Scientist: The target is bacterial Endonuclease III, with the sequence: MNEKKSGESRVEGREPEARSVAAICRRLRKSHGPVEWPEQWPVLDELVATILSQNTSDKNSSAAFEELRRTFADWDAVRRAPAAKIARAIRSGGLSKQKAPRIKAILQRIHEERGALSLEFLHDMRAPEAAAWLSAFPGVGPKTAACVLLFACRKPVLPVDTHVHRVSRRLGLIGQKVDAVKAHRQLAAMVPPRLVLEFHILLIRHGRTVCLAQRPKCEACPLFDLCPEGHRRSSTPSFPSSALRHSAP

The starting minibinder is: MLEQLEKLYFELRELVEANPKDKDDDVAERALAVKQEFMKIFNNADDKEYEEAIELKDIFLDLFNDL

Backbone model:
């Protein structure tokens, strides 16, 4: 049996952080359950839905997207509509007067550049090039581009939201003063492609239920023994914190 | 810096508390303006200021995402 995969000895990305990511994912999967791919949408649908999700709750953005789809027959109808009509349809998502012209302009530019209102060609593009292409639109940053490519194209591009950023920082996977943009690049370099969906989803579940922004539940955290922040908090629980410990004025 | 960020946190909290069910565009635009100023100031923090403000930033963003 000499048909063994000789190429495996040259696998890039076997860094210590990658092994640590696998252990983190394994523990979080046990605590928060398995991760399945969500329903896959057309790429343009995903882009518009992700734009609607910016700076608002999942509930509000989902409602806005559903109403947009109900109000207009297709994306060409949205592109041709007055921005005010689009804004009314997406009102429940908030910032409708800002988001409506942005969506319209994006649809117009896709129409002009591609001749059709479709982004399905991104499936065939390499992930870095697809991300750059999406980020050329105003208002499409690394997180938005990563969401579209991960969920619509199933490319292993890691979106970094506030939960992923906070949990990764507290675990010491990124430096303490690493902003979201730099965190996106650093985490992408250490999270193995096969774990990108799990890492993203599990850290969000963890950040929403255990590793809270205020008063994280470190005593119930399955990652406590790996977590510098958890040990620091348990070692100095009586020290005064910032002004928030003294209540609002 | 921390004092400035605390003022912005309390502005956001007041907006959320005054509008628990109504998230019209005016409230959303005011909240976004507060977030933008908060992040502008926070992103210019030196290392010491960052350590003093990081928990407030996390709490601020959590509150904003509930709006």
């Amino acid at each position: 049996m000499n048909e063994k995969k000789s190429g495996e000895s040259r696998v890039e990305g076997r860094e210590p952080e990658a092994r640590s990511v696998a252990a983190i994912c394994r523990r979080l999967r046990k605590s928060h359950g398995p991760v399945e791919w969500p329903e896959q949408w057309p790429v343009l649908d995903e882009l518009v839905a992700t734009i609607l999700s910016q700076n608002t709750s999942d509930k509000n953005s989902s409602a806005a997207f559903e109403e947009l789809r109900r109000t207009f027959a297709d994306w060409d109808a949205v592109r041709r509509a007055p921005a005010a009509k689009i804004a009314r349809a997406i009102r429940s998502g908030g910032l409708s007067k800002q988001k409506a012209p942005r969506i319209k302009a994006i649809l117009q530019r896709i129409h002009e550049e591609r001749g059709a209102l479709s982004l399905e060609f991104l499936h065939d593009m390499r992930a870095p090039e697809a991300a750059a292409w999406l980020s050329a639109f105003p208002g499409v940053g690394p997180k938005t581009a990563a969401c579209v490519l991960l969920f619509a194209c199933r490319k292993p591009v890691l979106p970094v939201d506030t939960h992923v950023h906070r949990v990764s920082r507290r675990l010491g996977l990124i430096g303490q003063k690493v902003d979201a943009v730099k965190a996106h690049r650093q985490l992408a370099a250490m999270v193995p492609p096969r774990l990108v969906l799990e890492f993203h989803i599990l850290l969000i579940r963890h950040g929403r239920t255990v590793c809270l922004a205020q008063r994280p539940k470190c005593e119930a955290c399955p990652l406590f023994d790996l977590c510098p922040e958890g040990h620091r908090r348990s070692s100095t629980p009586s020290f005064p914190s910032s002004a928030l410990r003294h209540s609002a004025p | 810096m921390l004092e400035q960020l605390e003022k912005l946190y309390f502005e956001l909290r007041e907006l959320v508390e005054a509008n628990p069910k109504d998230k019209d565009d005016d409230v959303a635009e005011r909240a976004l303006a507060v977030k933008q100023e908060f992040m502008k100031i926070f992103n210019n923090a030196d290392d010491k200021e960052y350590e003093e403000a990081i928990e407030l930033k996390d709490i601020f963003l959590d509150l904003f995402n509930d709006l």

Colleague: Every structure here is computed, and every outcome comes from comparing predicted interfaces rather than from measurement.

Scientist: Is predicted binding worse or better with A28L+I59Q in the binder?

Colleague: Worse, so the start remains our reference. There, A28 in helix 2 rests against target G94 and L95, and I59 in helix 3 against target A213 and Q214. The variant cannot be placed reliably. Leucine may crowd the first site, or polar glutamine may suit the second poorly.

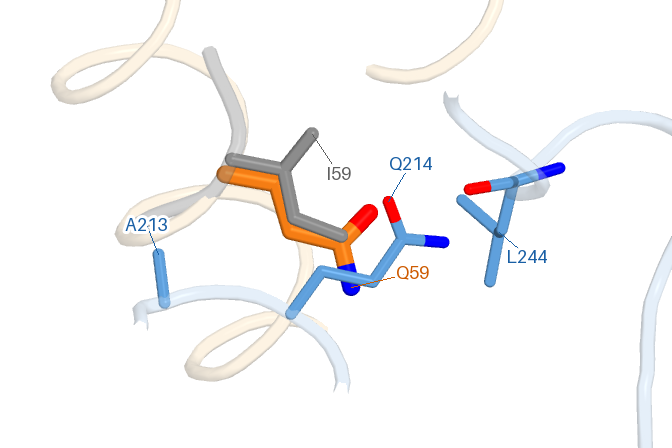
I59Q beside target A213, Q214 and L244, with the old side chain gray, the new one orange and target residues blue. Only one of the repeated predictions is pictured each time, with dashes for its possible hydrogen bonds; the description keeps to bonds found in a majority of the models.

Scientist: Does E29Y do anything to binding at all?

Colleague: Yes, it is predicted to weaken it greatly. Binder E29, in helix 2, only grazes target L95, K97 and Q98, yet with tyrosine the docking becomes uncertain. Perhaps the ring is too bulky, or the negative charge near K97 matters.

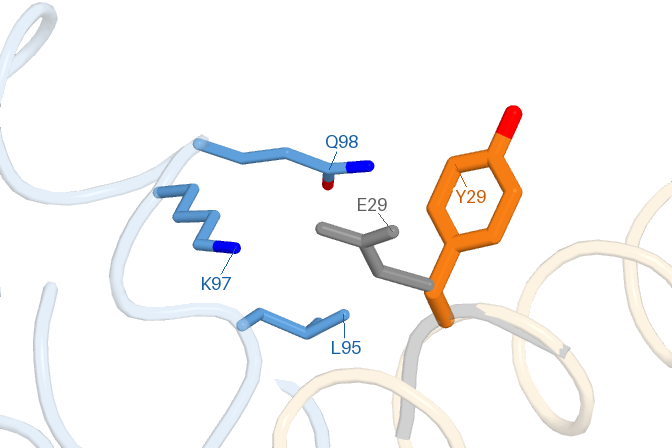
E29Y with target L95, K97 and Q98.

Scientist: What is the expected outcome of F10Y+D58Q?

Colleague: Likely much impaired relative to the reference. Binder F10, in helix 1, has no consistent contact, whereas D58 in helix 3 forms salt bridges with target R169 and R170 and lies against R166 and A213. No dependable complex emerges. Losing that charge is the likelier cause, though neither swap is isolated.

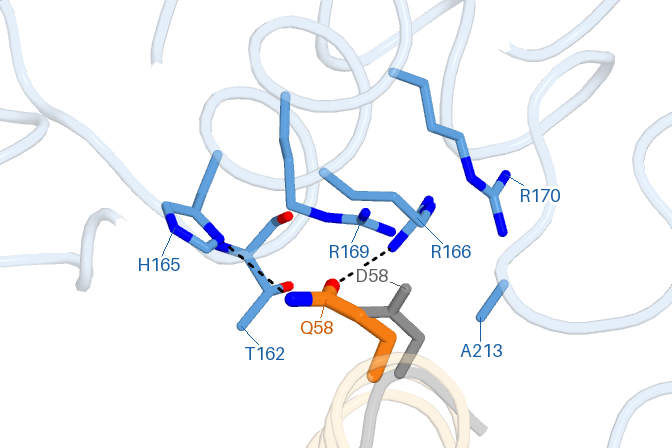
D58Q with target residues including R166, R169, R170 and A213.

Scientist: With D62L, does the binder become less sticky?

Colleague: Yes, far less, by prediction. Binder D62 in helix 3 touches target A213, and the leucine variant has no trustworthy placement. That contact alone doesn't explain the drop, but a small acid may suit this arginine-rich neighborhood.

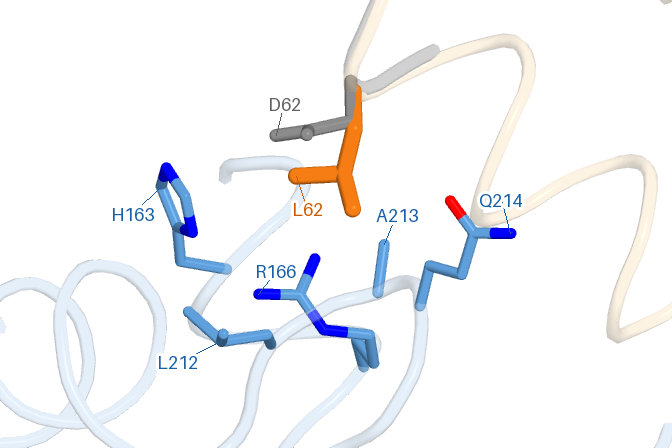
D62L laid onto the reference pose, with target H163, R166, L212, A213 and Q214.

Scientist: What is your verdict on E55D+F64H: a help, a hindrance, or neither?

Colleague: A predicted help, and this becomes the reference. In helix 3, binder E55 only brushes target A213 and R233. The shorter D55 forms a salt bridge with R233 and meets target L244, though it also approaches the like-charged E229. Binder H64 leans on target N55 as phenylalanine does. The bridge may explain the gain, but either swap could contribute.

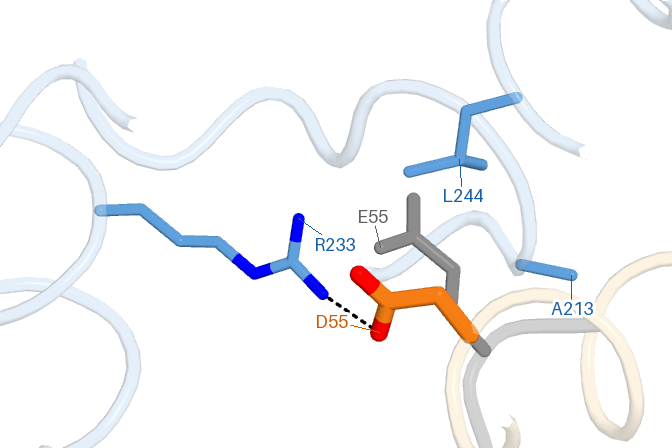
E55D with target A213, R233 and L244.

Scientist: Is modelled binding worse or better with Y50A?

Colleague: Better, so it is carried forward. Binder Y50, in helix 3, hydrogen-bonds to the backbone of target Q176 and lies along Q176 and K177. Alanine keeps only the K177 contact. The contacts don't account for the improvement; possibly the ring hinders the seating of the helix.

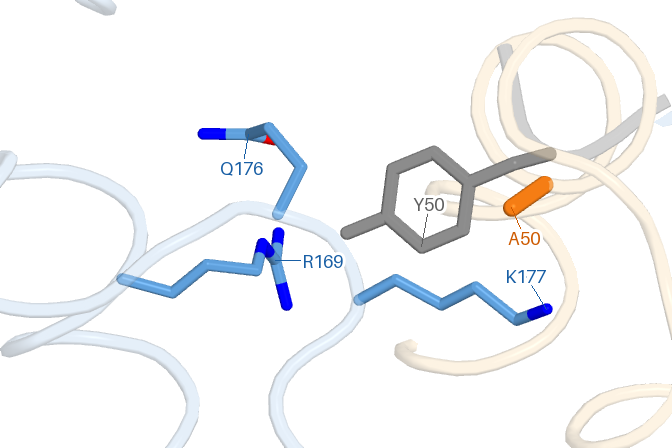
Y50A with target R169, Q176 and K177.

Scientist: Does D46S affect binding at all?

Colleague: Not really; it is predicted to be neutral, and the reference stands. Either side chain in this binder loop just skims target K177, so the charge seems dispensable. Binder L56 also loses contact with target A243, at no evident cost.

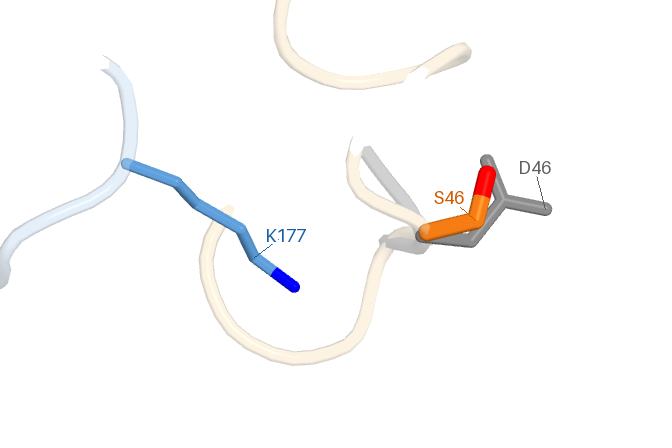
D46S with target K177.

Scientist: How is P20A expected to compare with the reference?

Colleague: Likely much improved, making it the new reference. Neither residue, at the end of binder helix 1, steadily touches the target. Elsewhere, binder F10 gains contact with target A243, while binder L32 and L56 part from target N55 and A243, respectively. These shifts offer no clear explanation. Removing proline's backbone constraint may let the helix and following loop settle differently.

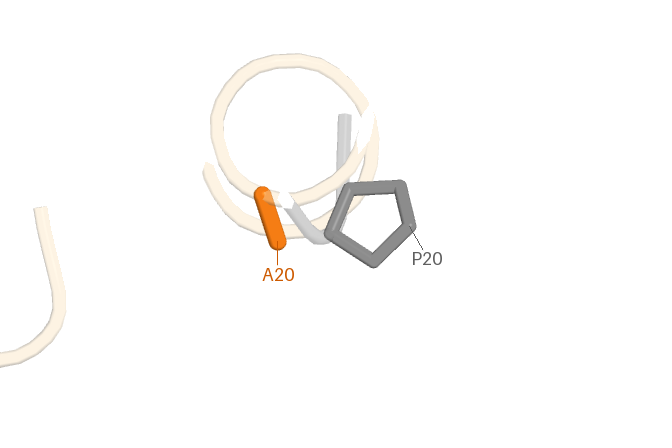
P20A, with no target residue close enough to draw.

Scientist: Does I54G make the binder less sticky?

Colleague: Yes, less sticky in the prediction, so isoleucine stays. Binder I54 presses against target R169, which glycine hardly reaches. Removing the side chain probably costs packing, and glycine's flexibility may also loosen helix 3.

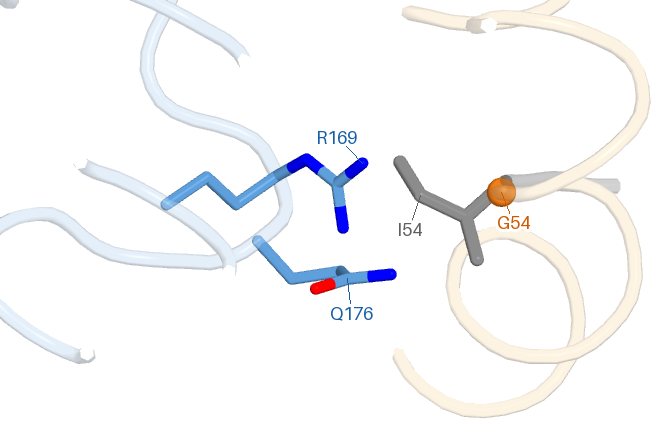
I54G with target R169 and Q176.

Scientist: Would you call E29R a help, a hindrance, or neither?

Colleague: A large predicted hindrance. In the current reference, binder E29 sits against target L95; with arginine, no convincing arrangement appears. Like tyrosine, arginine adds bulk and removes the acid, and it may also repel target K97.

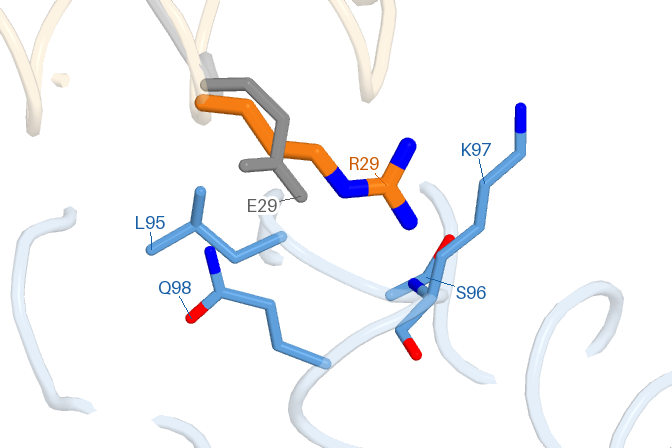
E29R laid onto the reference pose, with target L95, S96, K97 and Q98.

Scientist: Is computed binding worse or better with Y9L?

Colleague: Neither; it is about unchanged, so Y9 stays. This helix 1 tyrosine grazes target S247, while leucine has no lasting contact. Binder F10 and I59 lose their contacts with target A243 and A213, respectively, and binder K57 no longer sits near the like-charged target R169. These changes may be minor or may cancel.

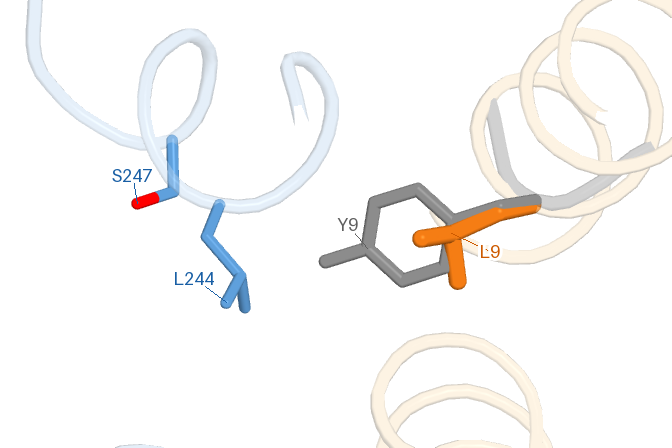
Y9L with target L244 and S247.

Scientist: Does D24Y+L67N do anything to binding?

Colleague: Yes, it sharply weakens predicted binding. Binder loop residue D24 brushes target R91, and tyrosine adds only faint touches on S92 and G94. At the binder's end, L67's backbone hydrogen-bonds to target T56 and N60. N67 instead bonds to target D58 and, through its backbone, target K143. This rearrangement may be costly, but the trial cannot separate the swaps.

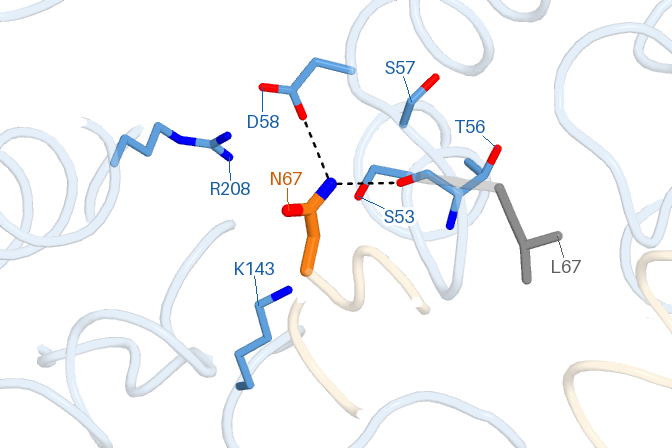
L67N, with the old binder laid onto the new pose, near target residues including T56, S57, D58 and K143.

Scientist: What outcome is expected for F10E?

Colleague: Likely comparable to the reference, which we keep. Binder F10 rests on target A243, while glutamate finds no steady partner. That contact therefore seems unimportant, and is unlikely to explain the gain from P20A.

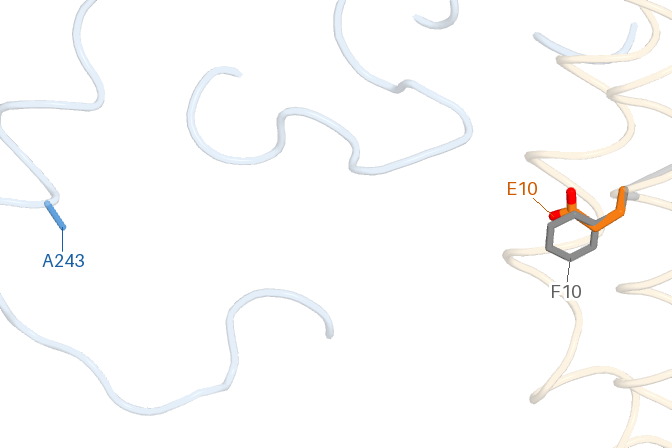
F10E with target A243.

Scientist: With K57W+I59N, is the binder less sticky?

Colleague: Yes, much less, as modelled. In helix 3, K57 lies near the positive target R169, and I59 nestles against target A213, Q214 and L244. The variant's position is unresolved. Tryptophan may be too large, or asparagine too polar to replace isoleucine's packing.

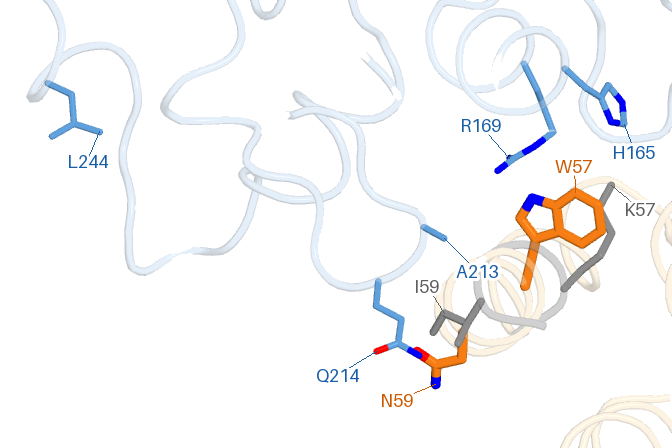
K57W+I59N with target H165, R169, A213, Q214 and L244.

Scientist: And your verdict on R13T+K57D: help, hindrance, or neither?

Colleague: A major hindrance to predicted binding. Binder R13, in helix 1, only skims target H246 and S247. An acid at binder position 57 might be expected to attract target R169, yet the variant has no reliable fit. The contacts don't explain this, and either swap could be responsible.

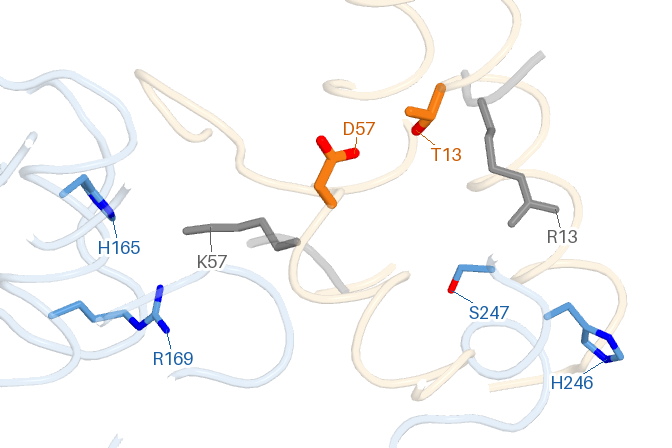
R13T+K57D laid onto the reference pose, with target H165, R169, H246 and S247.

Scientist: Which design comes out best overall?

Colleague: The one carrying P20A+Y50A+E55D+F64H. It has a confidently modelled interface and is predicted to bind far better than the start. Its sequence is: MLEQLEKLYFELRELVEANAKDKDDDVAERALAVKQEFMKIFNNADDKEAEEAIDLKDIFLDLHNDL

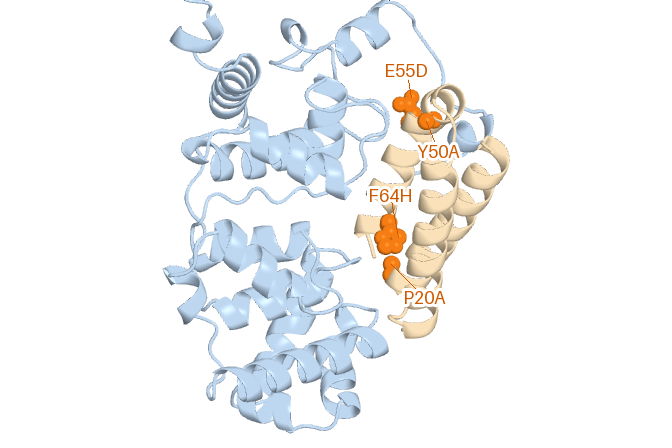
The final complex, with the target pale blue, the binder pale orange and side chains that differ from the start as orange spheres.

Scientist: What does this target want from a binder?

Colleague: The predictions favor acids on helix 3 facing the target's arginines: binder D58 at R169 and R170, and binder D55 at R233. Alongside them, binder D62 meets target A213, while the binder's hydrophobic I54, I59 and L61 supply packing. On helix 2, D25 hydrogen-bonds to the target backbone from L95 to K97, with small A28, acidic E29 and nonpolar L32 gathered around target L95. Binder K35 and H64 meet target N55.

The predictions also favor alanine at binder positions 20 and 50, and tolerate the swaps tried singly at 9, 10 and 46. They argue against tyrosine or arginine at 29, glycine at 54 and leucine at 62. The support for D55 and H64 comes only from paired swaps, as does the caution against enlarging A28, neutralizing D58, making I59 polar, or replacing K57 or L67.